The target is methylated-DNA--[protein]-cysteine S-methyltransferase from Eubacteriales.

Target sequence: MSFSDKKTASFADFQPAPLVWTFTTPNGWVGAARSEVGLMALTLPQPSLEECNCNLTWLGINNEFPVVPPEPGHVLYGLDQALNRYFSGEMVKLDFPVDWSVFTPFQQRVLQVVQGIRYGVLLSYGQVAALAGYPRAARAVGGALGANRILLVIPCHRVIRGDGTLGGFGCGLAWKESLLTIEGLHPGSNGRYTFA

Starting nanobody, numbered sequentially along the chain: EVQLLESGGGEVQPGGSLRLSCAASGFTVSIAIMSWYRQAPGKQREWVSTIRARGLTNYAESVKGRFTISRDNAKNTLYLQMSSLRAEDTAVYYCARLVFRLTPSGVFGPIRVWGQGTLVTVKP

A model of the two together, with the target as the first chain:
Amino acid sequence: MSFSDKKTASFADFQPAPLVWTFTTPNGWVGAARSEVGLMALTLPQPSLEECNCNLTWLGINNEFPVVPPEPGHVLYGLDQALNRYFSGEMVKLDFPVDWSVFTPFQQRVLQVVQGIRYGVLLSYGQVAALAGYPRAARAVGGALGANRILLVIPCHRVIRGDGTLGGFGCGLAWKESLLTIEGLHPGSNGRYTFA
Amino acid sequence: EVQLLESGGGEVQPGGSLRLSCAASGFTVSIAIMSWYRQAPGKQREWVSTIRARGLTNYAESVKGRFTISRDNAKNTLYLQMSSLRAEDTAVYYCARLVFRLTPSGVFGPIRVWGQGTLVTVKP
Repeated sequence: MSFSDKKTASFADFQPAPLVWTFTTPNGWVGAARSEVGLMALTLPQPSLEECNCNLTWLGINNEFPVVPPEPGHVLYGLDQALNRYFSGEMVKLDFPVDWSVFTPFQQRVLQVVQGIRYGVLLSYGQVAALAGYPRAARAVGGALGANRILLVIPCHRVIRGDGTLGGFGCGLAWKESLLTIEGLHPGSNGRYTFA
Repeated sequence: EVQLLESGGGEVQPGGSLRLSCAASGFTVSIAIMSWYRQAPGKQREWVSTIRARGLTNYAESVKGRFTISRDNAKNTLYLQMSSLRAEDTAVYYCARLVFRLTPSGVFGPIRVWGQGTLVTVKP
């Protein structure tokens, strides 16, 4: 059980209710959810709108929530354009506000460290654990990364094992490897990534 | 349908140069993430170089300073200019594009579309 193993607080308990929207990229449909504070969920590209909506439900977003794209001037306006640029391999800061209330305090500490990992940079689970103030908790860090429902903006794909192997990824290792490829990161001939 | 056709391989003396081409159809090279890989006899396929949006490029440490990846948008073609070639550069070179499709198992995700390869032999 990756990120649905433990039921978190239902998004139906939030007031006001989350707002949902979807958009296309060259790589497929992306779904997002927001509050007045920021992003609550962001999917990887999906092959259809139907699959995108299923993926949002998997992230805990009720399909009964209002479908309201951000209007011009909103801080999340242009997320679709930024993701289109990202998936073409352009160096893009996905610098969008996050609603941290969707995470436990431990998850927030870990994921805020992860949010700070710059484009094209890798950290190990142990390095993230140390930066979060829990230097012996690399396994628990993996659990917190598995709870990330705001993909790409919180770049959990940039966290790998200390030996240079990928470790885990909730959406599968093919996705993790491909996101690293998009960012210009590739393993050497021994199949291992290197830390800068 | 995405198709990739490599050419330009051949035999070359140490220190020589070759330019590999990868003619692409079914997509626009200028907006794609394109890579070169190589596979030496008895070895696993290894990454050589990638070109991304806005001309961003990346190189394996073993080829930095000797190889240059580029593309010609008008011809929809990817290139690998190889210079200062060494015996260890002998390999079949493959061009690849990262695409997002349903896998045969029904899972949507990234896959690489490969060309058939072109052989580069650097003589002793």

All structures and binding effects are computed rather than measured, and may be mistaken.

## Design 1

The first design carries p.Ile33Thr/p.Gly109Arg. In the starting nanobody, the initial incumbent, CDR1 Ile33 rests against target Ser88, Gly89 and Ile182, while CDR3 Gly109 grazes target Trp175. The pair is predicted to be strongly deleterious, and no reliable binding pose emerges. Threonine may supply too little nonpolar surface, or arginine may crowd the loop.

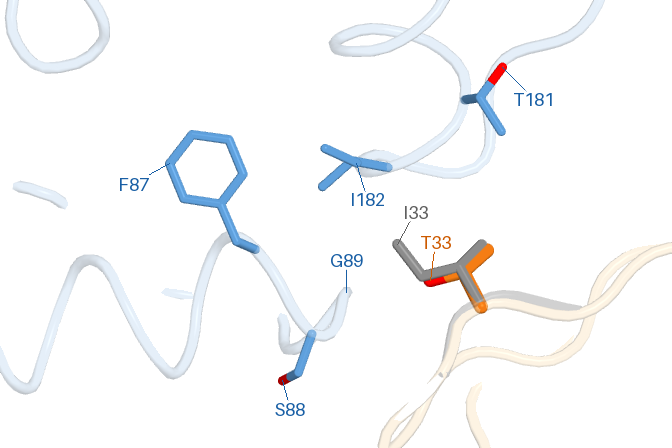
The p.Ile33Thr variant laid onto the incumbent's pose, with the old side chain gray, the new one orange and target residues, including Ser88, Gly89 and Ile182, blue. Throughout, dashed lines are the polar contacts of just the one model drawn; a bond that most other predictions lack is treated as absent in the text.

## Design 2

Mutation p.Arg112Leu replaces a CDR3 arginine that forms a salt bridge with target Glu177 and a hydrogen bond with target Thr181. The design scores far below the incumbent and cannot be placed with confidence. A leucine side chain can make neither polar interaction, which probably contributes to the loss.

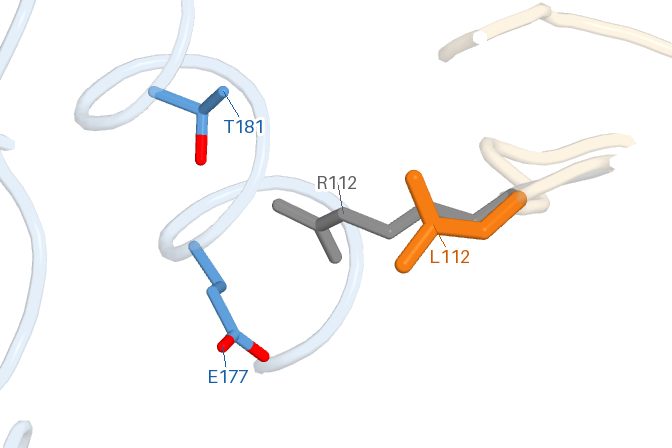
Mutation p.Arg112Leu beside target Glu177 and Thr181.

## Design 3

In p.Ser35Asp/p.Leu56Gln, the replaced residues are CDR1 Ser35, which has no consistent target contact, and CDR2 Leu56, which brushes target Gly89 and Met91. The result is a much poorer predicted binder with an uncertain pose. Such sparse contacts do not explain the drop.

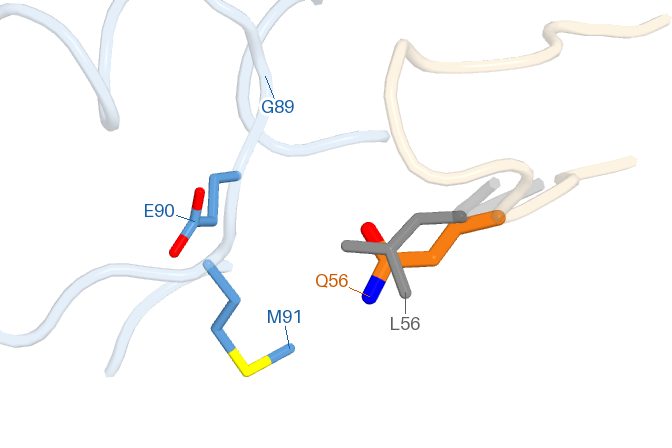
Mutation p.Leu56Gln near target Gly89, Glu90 and Met91.

## Design 4

Two CDR2 residues change in p.Arg54Ser/p.Asn58Asp: Arg54, which lies against target Glu90, and Asn58, which lies against target Gly184. The design scores below the incumbent.

Both new residues keep those contacts, and Ser54 adds a backbone hydrogen bond with target Ser88. However, binder Thr50 loses its hydrogen bond to target His186, and binder Arg52 and Ala53 lose their packing against target Gly184 and Glu90, respectively. The cost may therefore be spread across CDR2, and cannot be assigned to either mutation.

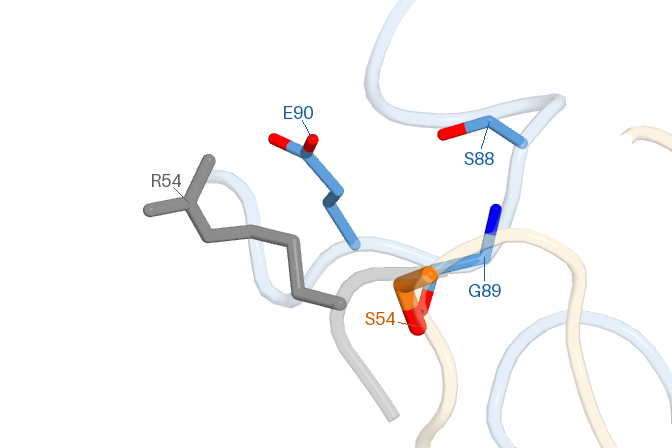
Mutation p.Arg54Ser with target Ser88, Gly89 and Glu90.

## Design 5

The pair p.Pro110Ile/p.Arg112Trp alters CDR3, where Pro110 sits against Ala174, Trp175 and Ser178 of a target helix and Arg112 bonds with target Glu177 and Thr181. It is predicted to be roughly neutral and is not retained.

Ile110 contacts target Ser178 and Thr181, and Trp112 also covers Thr181. Binder Phe108 trades its packing against target Trp175 for a backbone hydrogen bond to it, and binder Leu98 loses contact with target Ser178. The new contacts plausibly offset the lost ones, suggesting that the salt bridge is replaceable in some contexts.

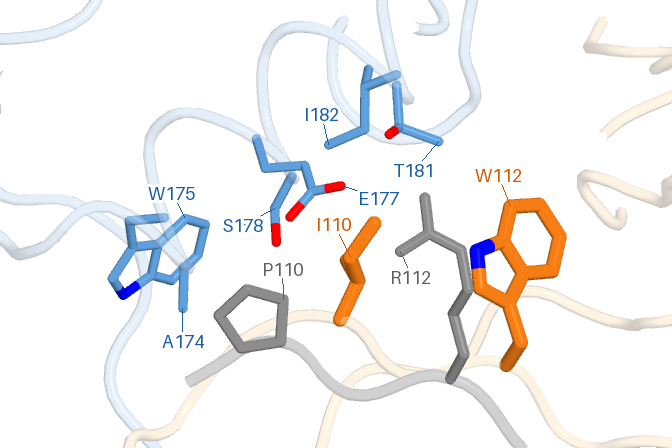
Mutations p.Pro110Ile/p.Arg112Trp alongside target Ala174, Trp175, Glu177, Ser178 and Thr181.

## Design 6

Mutations p.Thr50Ser/p.Arg54Tyr affect CDR2, where Thr50 hydrogen-bonds to target His186 and Arg54 leans on target Glu90. Together they are predicted to destabilize the complex severely, leaving no dependable pose. Serine may hold its hydroxyl less firmly in place, or an aromatic ring may fit poorly beside the glutamate.

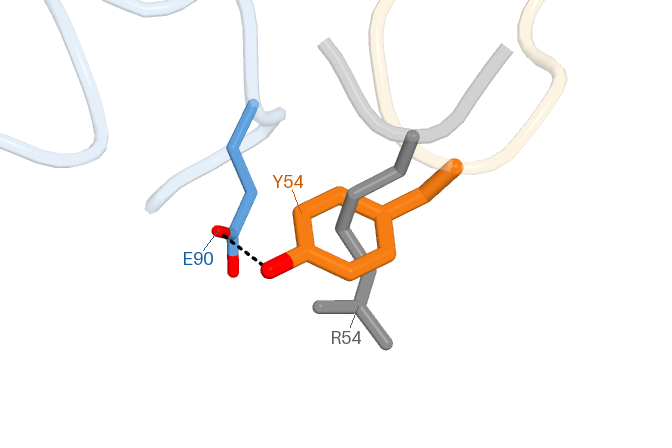
Mutation p.Arg54Tyr next to target Glu90.

## Design 7

This design carries p.Ile33Leu/p.Phe100Ser. Ile33 contacts target Ser88, Gly89 and Ile182, and CDR3 Phe100 nestles among target Asn27, Phe87 and Trp175. It scores far below the incumbent, with its placement unresolved. Removing a ring from between aromatic neighbors is a likely cost, although leucine's different branching could also matter.

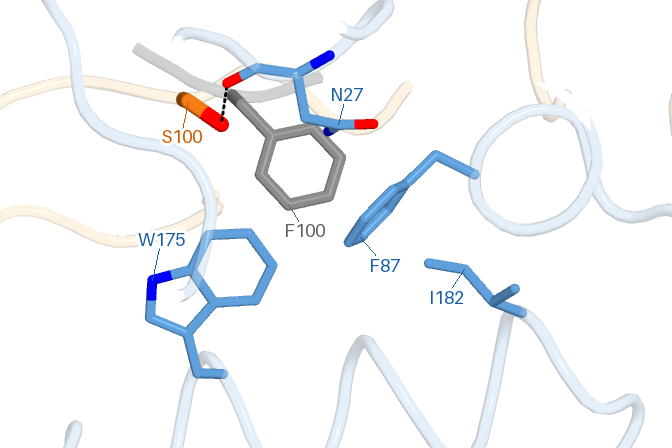
Mutation p.Phe100Ser among target Asn27, Phe87, Trp175 and Ile182.

## Design 8

Mutation p.Gly109Pro changes only the CDR3 glycine that skims target Trp175. It is predicted to be highly deleterious, and no trustworthy pose is found. Glycine permits backbone angles that proline forbids, so the loop may need this freedom to seat its flanking residues, Phe108 and Pro110.

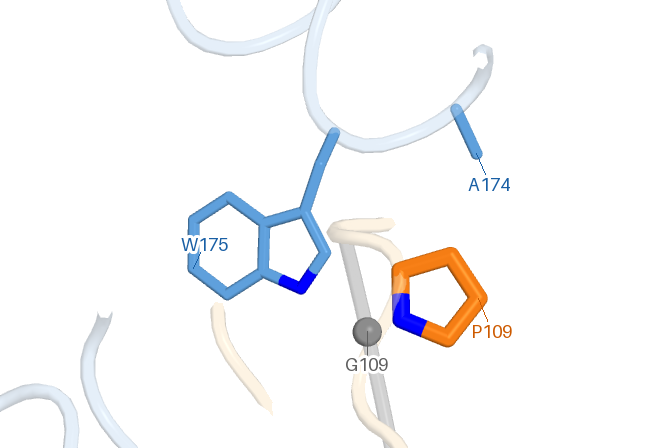
Mutation p.Gly109Pro near target Ala174 and Trp175.

## Design 9

The pair p.Ala53Lys/p.Gly109Asn enlarges two small residues. CDR2 Ala53 shares a backbone hydrogen bond with target Ser88 and fits against target Ser88 through Glu90, while Gly109 lightly touches target Trp175. The design is a far poorer predicted binder and lacks a well-defined pose. Lysine may crowd the close backbone approach, and asparagine may restrict CDR3; the two effects cannot be separated.

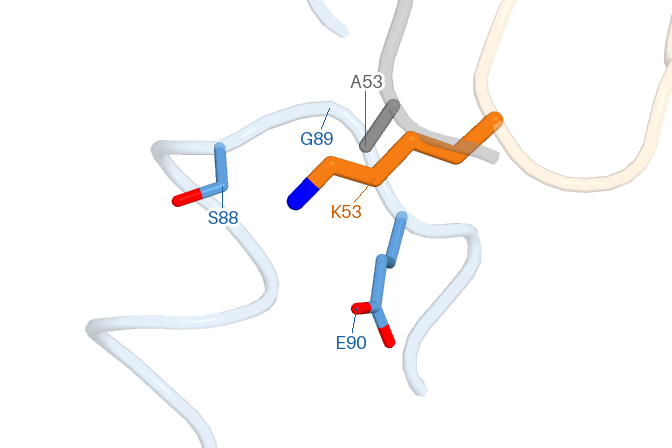
Mutation p.Ala53Lys beside target Ser88, Gly89 and Glu90.

## Design 10

Mutation p.Asn58Leu exchanges the CDR2 amide that abuts target Gly184 for a hydrocarbon of similar size. It is predicted to destabilize the complex greatly, and the new contacts cannot be assigned reliably. A polar side chain probably suits the backbone of this target loop better.

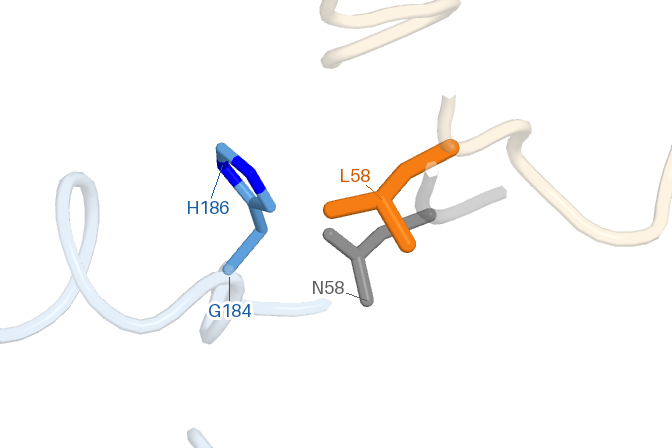
Mutation p.Asn58Leu with target Gly184 and His186.

## Design 11

Next is p.Arg52Asn/p.Gly109Asp. CDR2 Arg52 hydrogen-bonds to target Tyr119 and to the target backbone at Gly89, Ile182 and Glu183, and lies against target Gly89 and Gly184. Gly109 has only marginal contact with target Trp175. The design scores far below the incumbent, with no credible pose. Asparagine is probably too short to span the arginine's network, though replacing the glycine could be costly in itself.

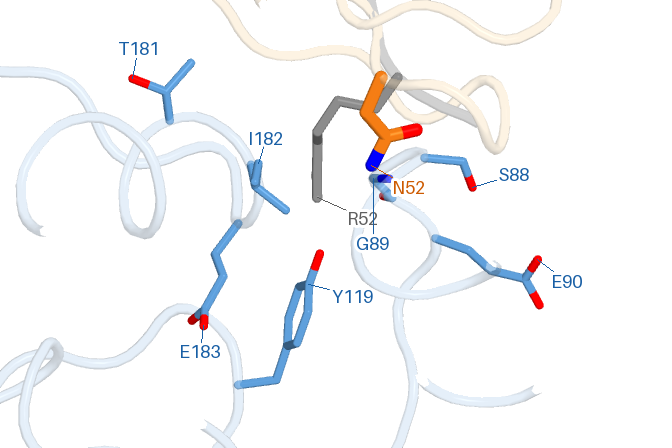
The p.Arg52Asn variant laid onto the incumbent's pose, near target Gly89, Tyr119, Ile182 and Glu183.

## Design 12

Mutation p.Arg54Gly removes the CDR2 side chain that rests on target Glu90. It is predicted to be deleterious, so the starting nanobody remains the incumbent. Gly54 makes no persistent contact, and binder Ala53 and Leu98 lose their packing against target Glu90 and Ser178, respectively. In this background, the arginine may help keep the binder seated.

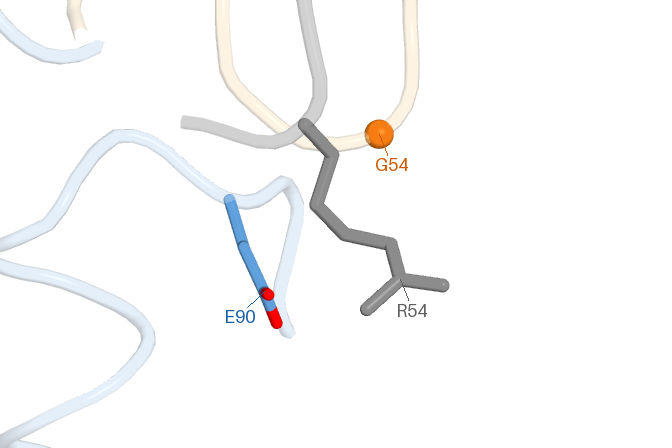
Mutation p.Arg54Gly beside target Glu90.

## Design 13

The pair p.Asn58Asp/p.Leu102Tyr changes Asn58, which touches target Gly184, and CDR3 Leu102, which has no stable partner on the target. The design scores above the starting nanobody and becomes the incumbent.

Asp58 keeps the Gly184 contact and Tyr102 reaches target Pro47, although binder Phe108 loses its packing against target Trp175. Aromatic rings pair well with proline, making the tyrosine a plausible source of the gain, but neither mutation is tested alone.

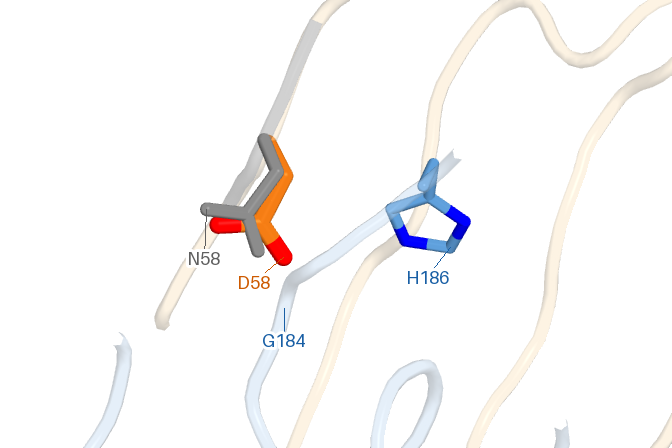
Mutation p.Asn58Asp near target Gly184 and His186.

## Design 14

Mutation p.Ala53Gly is added to the new incumbent, in which Ala53 contacts target Ser88 and Glu90 and forms a backbone hydrogen bond with Ser88. It is predicted to be beneficial and is carried forward. Gly53 keeps the hydrogen bond and gives up the packing. The contacts do not account for the gain, though glycine may let the loop form that bond with less strain.

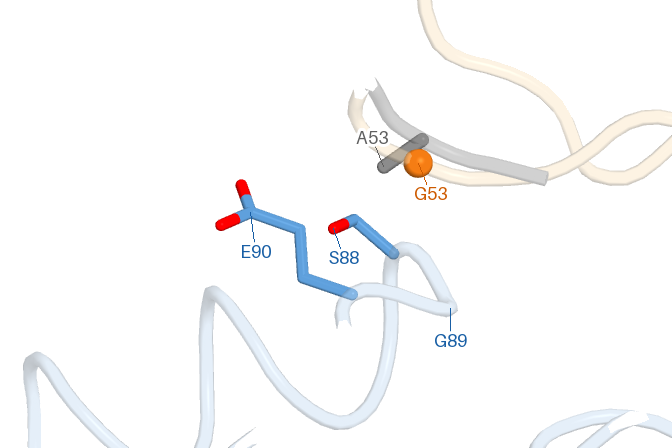
Mutation p.Ala53Gly with target Ser88, Gly89 and Glu90.

## Design 15

Two arginines are replaced in p.Arg54Gly/p.Arg101Gly. In the incumbent, Arg54 lies against target Glu90 and forms a salt bridge with it, but is also near the like charge of target Arg85. CDR3 Arg101 has no lasting target contact. The design is a better predicted binder and becomes the incumbent.

Gly54 only grazes target Glu90, and Gly101 brushes target Pro26 and Asn27. Binder Phe100 gains contact with target Ser178, binder Tyr102 hydrogen-bonds to the backbone of target Pro47, and binder Phe108 reaches target Asn27. Relief of charge repulsion and a closer CDR3 fit may both contribute. Because p.Arg54Gly alone scores below the starting nanobody, the gain presumably depends on p.Arg101Gly, the mutations already retained, or both.

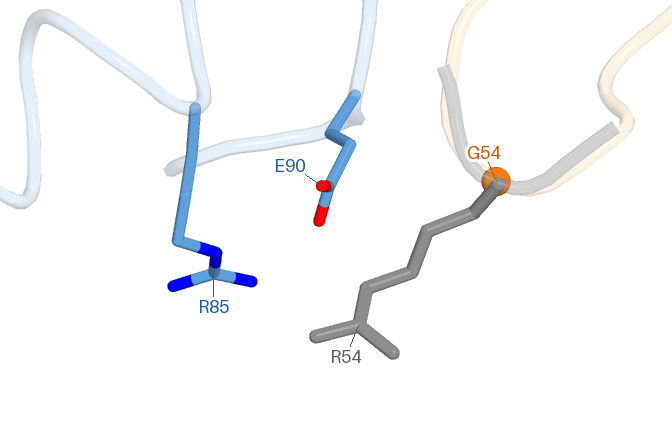
Mutation p.Arg54Gly near target Arg85 and Glu90.

## The final design and the target's preferences

Design 15 is the best overall. It carries p.Ala53Gly/p.Arg54Gly/p.Asn58Asp/p.Arg101Gly/p.Leu102Tyr, scores far above the starting nanobody and has a confidently modelled interface.

Final sequence: EVQLLESGGGEVQPGGSLRLSCAASGFTVSIAIMSWYRQAPGKQREWVSTIRGGGLTDYAESVKGRFTISRDNAKNTLYLQMSSLRAEDTAVYYCARLVFGYTPSGVFGPIRVWGQGTLVTVKP

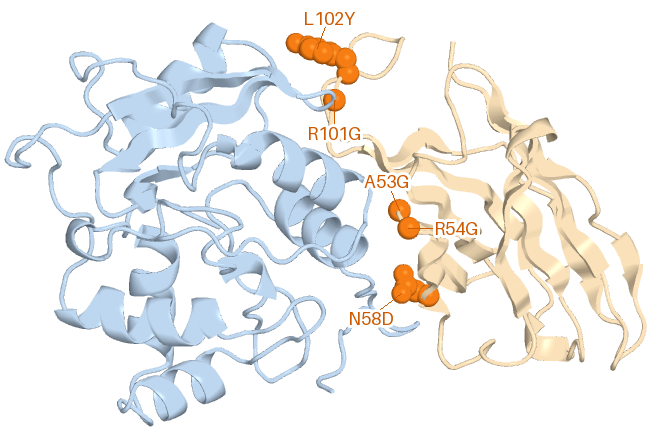
The whole final complex, with the target pale blue, the binder pale orange and side chains that differ from the start as orange spheres.

The predictions favor a binder whose CDR3 presents aromatic and nonpolar side chains. Phe100 sits among target Asn27, Phe87, Trp175, Ser178 and Ile182, while Tyr102 and Phe108 cover the target loop around Pro47. Binder Leu98 and Pro110 line the target helix around Ser178. Binder Arg112 complements target Glu177 and Thr181, and tryptophan matches it in the one design that also carries Ile110.

Outside CDR3, the favored binder keeps nonpolar Ile33 against target Ile182, framework Trp47 hydrogen-bonded to target His186, and the long donor side chain of Arg52 reaching target Tyr119 and the target backbone at Gly89 and Ile182. Binder position 53 is best kept small, preferably glycine, for its backbone bond with target Ser88, and binder position 58 is best kept polar. The value of binder Arg54 appears to depend on the surrounding sequence.

The predictions argue against a lone change to leucine at binder position 58 or 112, and against proline at 109. Other replacements of Gly109, changes to Ile33, and shorter side chains in place of Arg52 or Phe100 also appear unfavorable, although that evidence comes only from paired mutations.